# Antibody Fv designs against a Flavobacteriaceae antibiotic biosynthesis monooxygenase

Target, antibiotic biosynthesis monooxygenase from a Flavobacteriaceae bacterium: MHILNITFSVDPSVEEGFVSAVQQQIIPKLDHKSSLLRIHSDANTHPTFGLQIEFDSSSAVRDFKNIGLESIYQQLHTPFPNKWVSFATELEKLIP

Starting Fv, numbered sequentially along each chain: VH: EVQLLESGGRLVQPGGSLTLSCAASGFTIRESYISWLRQAPGKGLEWVSGITQDGGFTYYAASVKGRFTISRDNSKNTLYLQMNSLTADDTAVYYCAKTLGDPELPFYFHYWGQGTLVTVSS VL: DIQMTQSPSTLSASVGDRVNITCRASQSIGKNLAWYQQKPGKAPKFLMYKGKNLLTGVPSRFSGSGSGTEFTLTISSLQPDDFATYYCQHASFFTYTFGQGTKVEIK

Predicted starting complex, target first:
Amino acid sequence: MHILNITFSVDPSVEEGFVSAVQQQIIPKLDHKSSLLRIHSDANTHPTFGLQIEFDSSSAVRDFKNIGLESIYQQLHTPFPNKWVSFATELEKLIP
Amino acid sequence: EVQLLESGGRLVQPGGSLTLSCAASGFTIRESYISWLRQAPGKGLEWVSGITQDGGFTYYAASVKGRFTISRDNSKNTLYLQMNSLTADDTAVYYCAKTLGDPELPFYFHYWGQGTLVTVSS
Amino acid sequence: DIQMTQSPSTLSASVGDRVNITCRASQSIGKNLAWYQQKPGKAPKFLMYKGKNLLTGVPSRFSGSGSGTEFTLTISSLQPDDFATYYCQHASFFTYTFGQGTKVEIK
Repeated sequence: MHILNITFSVDPSVEEGFVSAVQQQIIPKLDHKSSLLRIHSDANTHPTFGLQIEFDSSSAVRDFKNIGLESIYQQLHTPFPNKWVSFATELEKLIP
Repeated sequence: EVQLLESGGRLVQPGGSLTLSCAASGFTIRESYISWLRQAPGKGLEWVSGITQDGGFTYYAASVKGRFTISRDNSKNTLYLQMNSLTADDTAVYYCAKTLGDPELPFYFHYWGQGTLVTVSS
Repeated sequence: DIQMTQSPSTLSASVGDRVNITCRASQSIGKNLAWYQQKPGKAPKFLMYKGKNLLTGVPSRFSGSGSGTEFTLTISSLQPDDFATYYCQHASFFTYTFGQGTKVEIK
């Protein structure tokens, strides 16, 4: 199993609305099992979240990065321009 | 090895136009937050424009918005700055700069090119 | 917008001196501050992030302190290679503000 992990760093001023948009607008439209996580770290200076999306293969992750990821970013850019950054990482689940 | 190489700086008359290029190597420009910054002679640093990873949303300092356009060509791994309606206030060394690909450090310019000089003078 | 003010604008010092450079933000920026070193004719060099964390390869004589609105860059024993201009930077989501610079010169 492969996971696309999208880490978001979010301006505190839009945190609640951003999390709500991911939970209510992004996740329900995904054709993949997904979860939204808060990331706790002393190194984080802004609210930080992980959106994890499950895939059957690395090629499925790559296809999603080319088309689906852009759609997620567009949906978050429109209501929250200049208020977040992201970094996407592919993970391979080694132990079920 | 991450490297950035600016080119295209030259003497231009007021009201003129110019395109700067930044050739990137050692990383994929599409997957990066990358910016143009400038420094007028004897002055401090000023952020000019930036482009996000995937989706390619663009941002501009108020001083250049409407006159400058940032873009990239992913197949050439190259960043561009189209500058229009130039004035003497745009005279500077222009740098391209890359942040780290770490969500905790997306705001700090770790890698810089050598700069290219733009002079706007009649 | 947040404004960054450095002091002093110019500092004259001798090799071996301890020097302090102050950066003040017009409002609290937490720890969201970087320091850069720039030598004439060269691009800025990234020294320090989050107010105190040195990048790999930066000499340990450099240290940083502060949070909120006031930050200090300290060079504990100035070396010939340290004569340069130093910039602080507040960074947030596509809002990048630099201080005006502090030039460290030979006395």

All structures and effects described here came from computational prediction, and binding was never measured.

## CDR-H3, CDR-L3 and the Tyr73 helix

The first design, H:Glu104Val/L:Phe93Asp, had far weaker predicted binding than the start. (H: and L: mark the binder's heavy and light chains; unprefixed residues are the target's.) H:Glu104 had rested against Ala43 and Asn44, while L:Phe93 filled a broad site formed by Ser9 to Asp11, His46 and Asn82 to Val85. The variant could not be placed reliably. Replacing a ring with a carboxylate near Asp11 was a plausible cause, though the swaps were not separated.

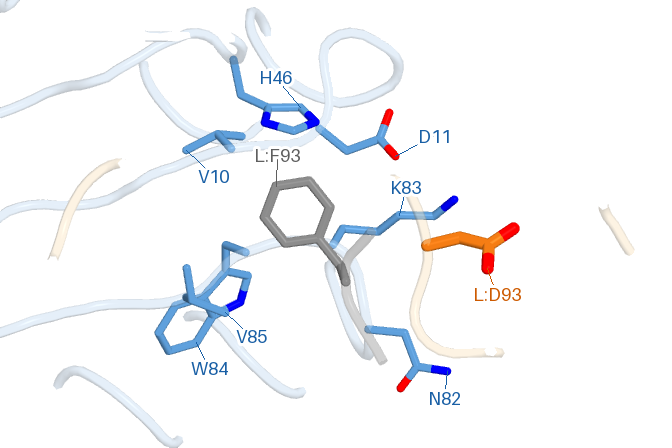
L:Phe93Asp overlaid on the earlier pose near Asp11, His46, Trp84 and Val85, with the old side chain gray, the new one orange and target residues blue. Throughout, dashed lines are the polar contacts of just the one model drawn; the description keeps to bonds found in a majority of the models.

H:Phe57Thr was computed to be highly unfavorable. The ring, in CDR-H2, had lain across Tyr73, Gln74 and His77 on a target helix. No dependable pose emerged with threonine, which was probably too small to cover that surface.

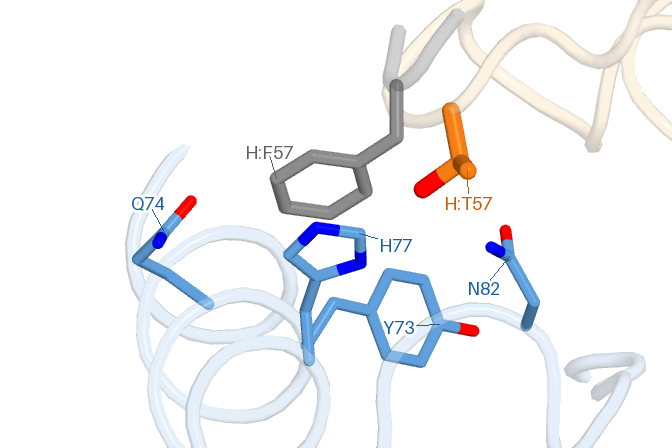
H:Phe57Thr beside Tyr73, Gln74 and His77.

With H:Phe107Leu, predicted binding was essentially unchanged, and the start remained the running best. This CDR-H3 phenylalanine had leaned on His46, which leucine only grazed, suggesting that the contact contributed little.

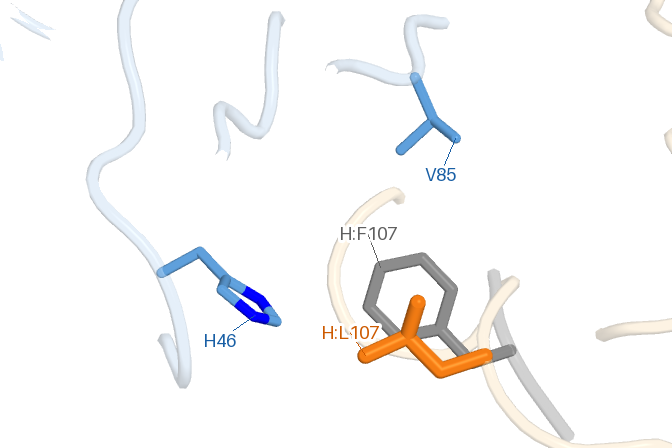
H:Phe107Leu near His46 and Val85.

## Lys65, Asn66 and the Val85 strand

H:Glu31Arg/H:Gly101Asn was predicted to boost binding and became the running best. In CDR-H1, the glutamate had hardly reached Lys65; arginine hydrogen-bonded to Asn66, despite bringing a like charge close to that lysine. In CDR-H3, asparagine settled against Phe87, which glycine had only brushed. Either swap could have supplied the gain.

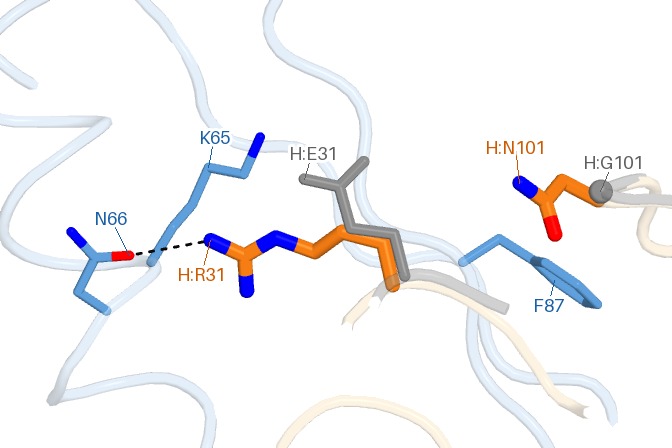
H:Glu31Arg/H:Gly101Asn with Lys65, Asn66 and Phe87.

Predicted binding fell sharply with H:Tyr33His/L:Phe93Thr. H:Tyr33, in CDR-H1, had covered Val85 and hydrogen-bonded to the Ser86 backbone, and L:Phe93 had also met Val85. Shrinking both may have stripped too much cover from this strand, but the complex was too uncertain to show new contacts.

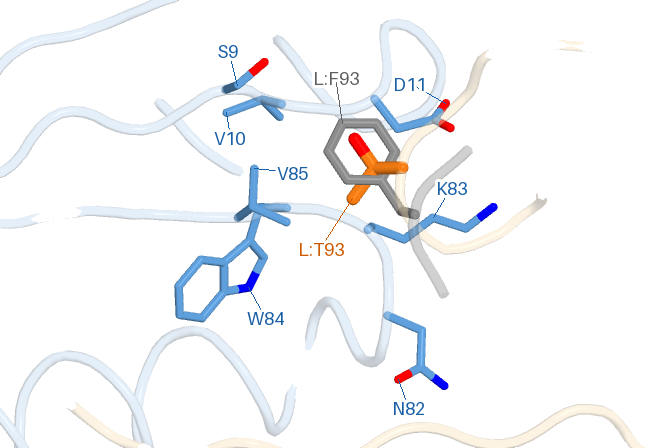
L:Phe93Thr among Ser9, Asp11, Trp84 and Val85.

H:Pro106Ile made predicted binding much stronger and was carried forward. Proline, in CDR-H3, had touched Val85 and Phe87, whereas isoleucine met only Val85. Elsewhere, H:Glu104 gained contact with Asn44 and a hydrogen bond to the Thr45 backbone, H:Arg31 closed on Lys65, and H:Pro103 left Thr7. A branched hydrocarbon likely suited Val85, and removing proline's backbone constraint may have let the loop resettle.

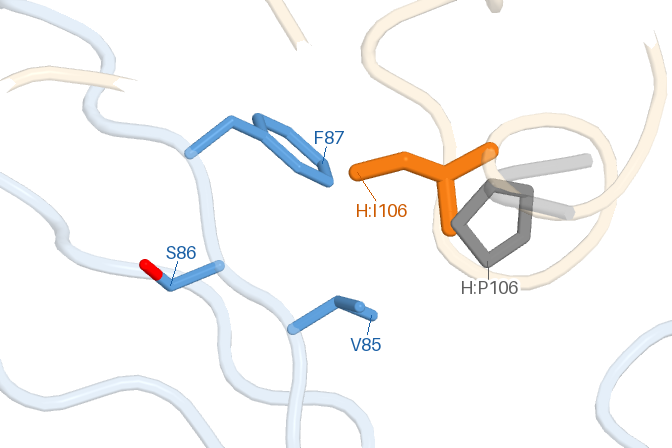
H:Pro106Ile next to Val85, Ser86 and Phe87.

## CDR-H2 and CDR-L3

Tried on the new running best, H:Phe57Thr was again predicted to diminish binding greatly. Threonine kept His77 but lost Tyr73 and Gln74, and nearby H:Tyr59 lost its hydrogen bond to His77. A short side chain apparently could not span the helix face.

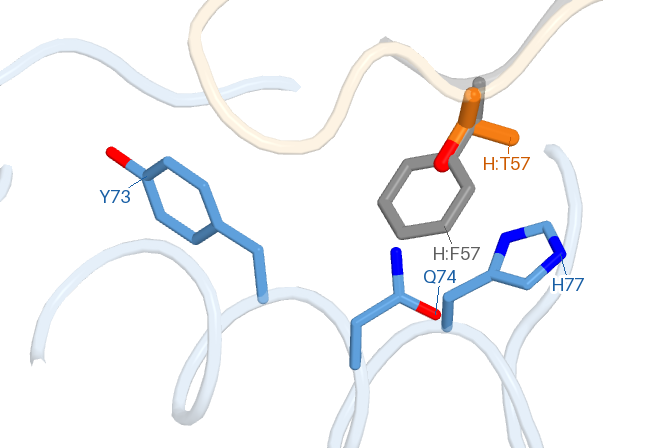
H:Phe57Thr against Tyr73, Gln74 and His77.

H:Phe57Ile was computed to be unfavorable, though less severely. Isoleucine likewise reached only His77, and the salt bridge from H:Arg30 to Glu70 disappeared. Hydrophobicity alone seemed insufficient without the reach of a flat ring.

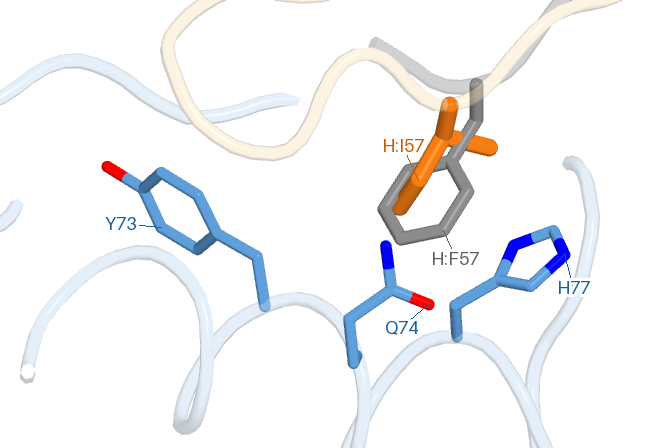
H:Phe57Ile facing Tyr73, Gln74 and His77.

For H:Asp54Thr/H:Asp102Asn/L:Phe93Trp, predicted binding was much weaker. H:Thr54 added Leu69 to the aspartate's Tyr73 contact, and H:102 still only skimmed Phe87. Tryptophan kept the phenylalanine's partners and added a hydrogen bond to Asp11. However, H:Arg30 and H:Arg31 lost their hydrogen bonds to Asn66, and H:Arg31 left Lys65. Those losses may have outweighed the local gains, with no single swap clearly responsible.

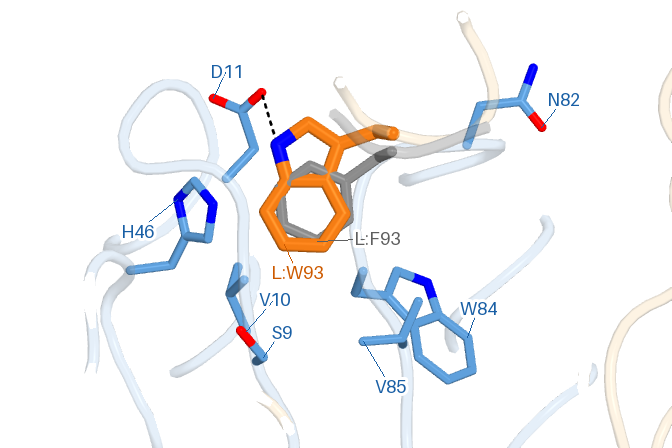
L:Phe93Trp surrounded by Ser9, Asp11, His46, Trp84 and Val85.

H:Gln53Asn/H:Ile106Thr/L:Phe94Val was computed to be favorable and became the running best. In CDR-H2, asparagine kept the glutamine's hydrogen bond to the Ser86 backbone but gave up Tyr73, Phe87 and the Ser86 side chain. Threonine stayed on Val85. In CDR-L3, valine released Val85, remained against Asn82 and bonded to it through its own backbone. L:Ser92, L:Phe93 and L:Thr95 also engaged Asn82, while L:Asn32 lost its bond to Thr45 and L:Phe93 left Ser9. The smaller L:94 may have let the loop approach Asn82, but its contribution was not isolated.

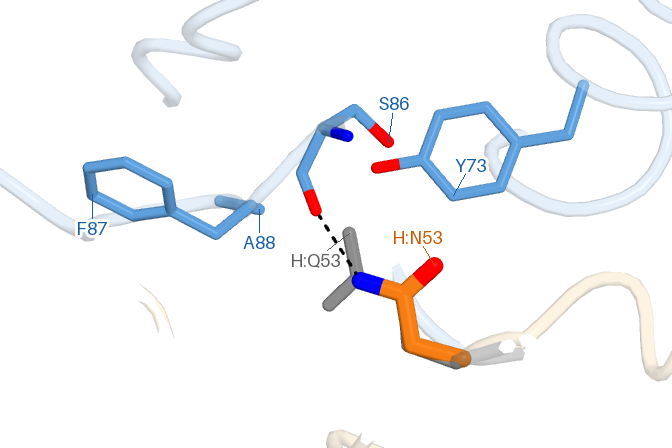
H:Gln53Asn near Tyr73, Ser86 and Phe87.

H:Tyr33His/H:Phe57Tyr was predicted to diminish binding severely. H:Tyr57 retained the phenylalanine's helix contacts. Histidine met Phe87 in place of Val85 and the Ser86 backbone, and H:Phe107 lost Val85 too. The contacts pointed toward H:33, although a cost from the added hydroxyl at H:57 could not be excluded.

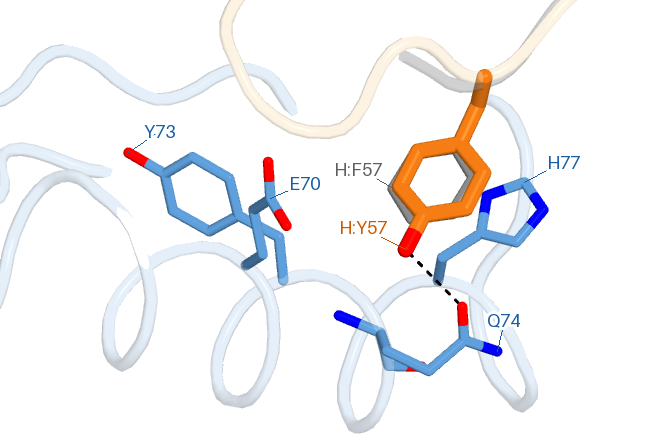
H:Phe57Tyr alongside Glu70, Tyr73, Gln74 and His77.

H:Asn53Glu gave far weaker predicted binding. Glutamate touched Tyr73 and hydrogen-bonded to Ser86, but the asparagine's bond to that residue's backbone was gone, as were the Asn82 contacts of L:Ser92, L:Phe93 and L:Thr95. Since similarly sized glutamine had been tolerated, the likelier problem was a negative charge replacing an amide that could donate hydrogen bonds.

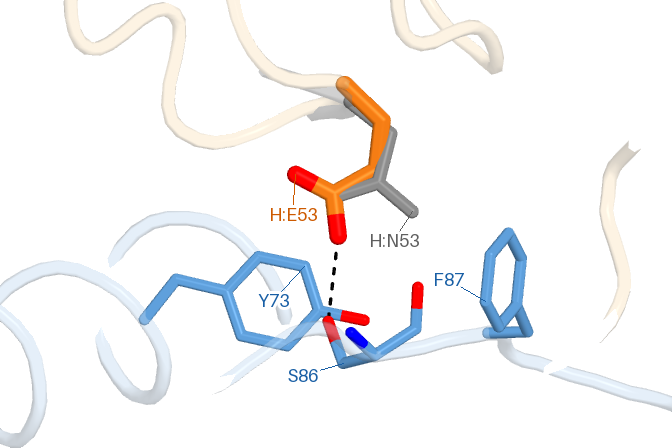
H:Asn53Glu with Tyr73, Ser86 and Phe87.

## CDR-H3 at Val85

The reversal H:Thr106Ile strengthened predicted binding and gave a new running best. Both side chains contacted Val85, but isoleucine presumably matched its nonpolar surface better. L:Lys50 gained contact with Thr45. L:Ser92, L:Phe93 and L:Thr95 lost Asn82 here as well, so those contacts appeared dispensable. The earlier triple swap thus probably owed its gain to H:Gln53Asn, L:Phe94Val or both.

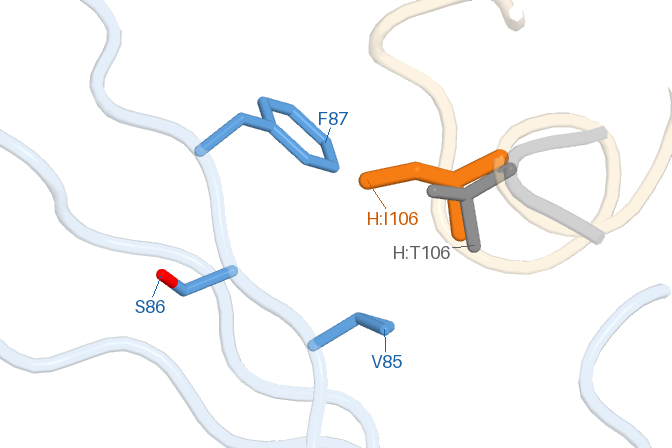
H:Thr106Ile beside Val85, Ser86 and Phe87.

## Around Leu69 and Asn82

H:Asp54Tyr/H:Asp102Ala/L:Val94His was computed to be unfavorable. Tyrosine met Leu69 and Tyr73 as aspartate had, and H:102 remained marginal to Phe87. Histidine kept Asn82 and added a hydrogen bond to the Trp84 backbone, while H:Tyr59 bonded to the Pro81 backbone. Yet H:Arg30 lost its packing against Asn66, and H:Arg31 left Lys65 and Asn66. This echoed the other design that replaced both aspartates, hinting that one or both helped position CDR-H1.

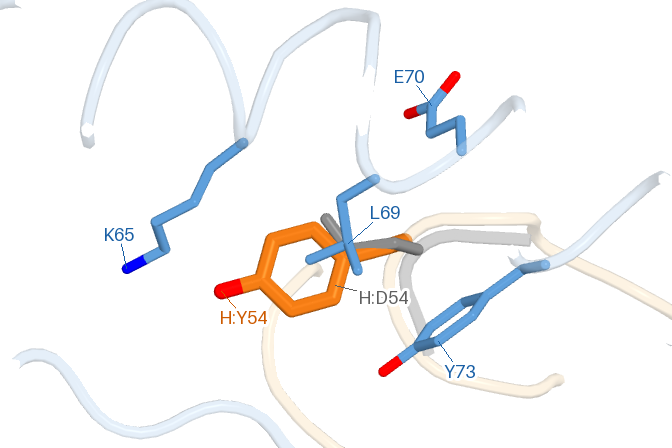
H:Asp54Tyr near Lys65, Leu69, Glu70 and Tyr73.

Predicted binding was far weaker with H:Tyr59Asp/H:Phe107Leu/L:Ser92Ile. Aspartate still touched Asn82 but lacked the tyrosine's hydrogen bonds to His77 and the Asn82 backbone. Leucine kept Val85 and lost His46, and L:92 traded a glancing contact with Asn82 for one with Asp11. H:Arg31 and H:Glu104 also lost bonds to Asn66 and the Thr45 backbone, respectively. Because H:Phe107Leu alone had been neutral in the starting Fv, H:Tyr59Asp was the leading suspect.

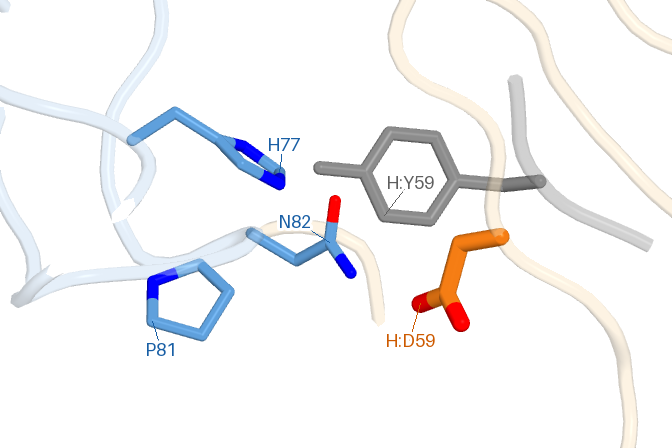
H:Tyr59Asp by His77, Pro81 and Asn82.

H:Gly55Leu was predicted to diminish binding and was not kept. Glycine, in CDR-H2, had lightly brushed Glu70 and Tyr73, whereas leucine pressed against Glu70 and Gln74. H:Arg30 exchanged packing for a hydrogen bond at Asn66, and L:Lys50 gained contact with Ala43. These contacts did not explain the loss; the loop may have needed glycine's backbone freedom.

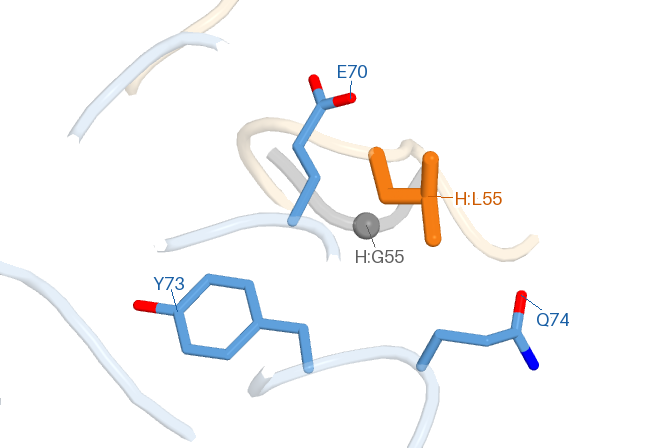
H:Gly55Leu next to Glu70, Tyr73 and Gln74.

## The interface as a whole

The best design carried H:Glu31Arg/H:Gln53Asn/H:Gly101Asn/H:Pro106Ile/L:Phe94Val. Its predicted binding was much stronger than the start's, and its interface was modelled with confidence.

Final sequence: VH: EVQLLESGGRLVQPGGSLTLSCAASGFTIRRSYISWLRQAPGKGLEWVSGITNDGGFTYYAASVKGRFTISRDNSKNTLYLQMNSLTADDTAVYYCAKTLNDPELIFYFHYWGQGTLVTVSS VL: DIQMTQSPSTLSASVGDRVNITCRASQSIGKNLAWYQQKPGKAPKFLMYKGKNLLTGVPSRFSGSGSGTEFTLTISSLQPDDFATYYCQHASFVTYTFGQGTKVEIK

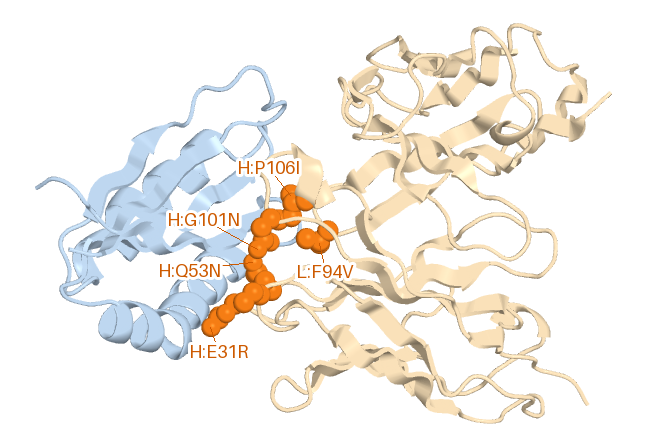
The final complex, with the target pale blue, the binder pale orange and side chains that differ from the start as orange spheres.

The predictions favored nonpolar cover for Val85 and a ring across Tyr73, Gln74 and His77. Single swaps gave the firmest support: isoleucine over proline or threonine at H:106, phenylalanine over threonine or isoleucine at H:57, a neutral amide over glutamate at H:53 by the Ser86 backbone, and glycine over leucine at H:55.

Combined swaps, less decisively, favored keeping H:Tyr33 on Val85 and Ser86, H:Tyr59 between His77 and Asn82, and L:Phe93 in the site bounded by Asp11, His46 and Trp84. The best design also placed H:Arg30 and H:Arg31 at Asn66, H:Asn101 on Phe87, H:Glu104 on the Ala43 to Thr45 loop and a compact L:Val94 by Asn82.

The changes to avoid, on these predictions, were shrinking the rings at H:33, H:57, H:59 or L:93, introducing acids at H:53, H:59 or L:93, and replacing H:Asp54 and H:Asp102 together. Added contacts alone were a poor guide, especially when the CDR-H1 arginines lost their hold on Lys65 and Asn66.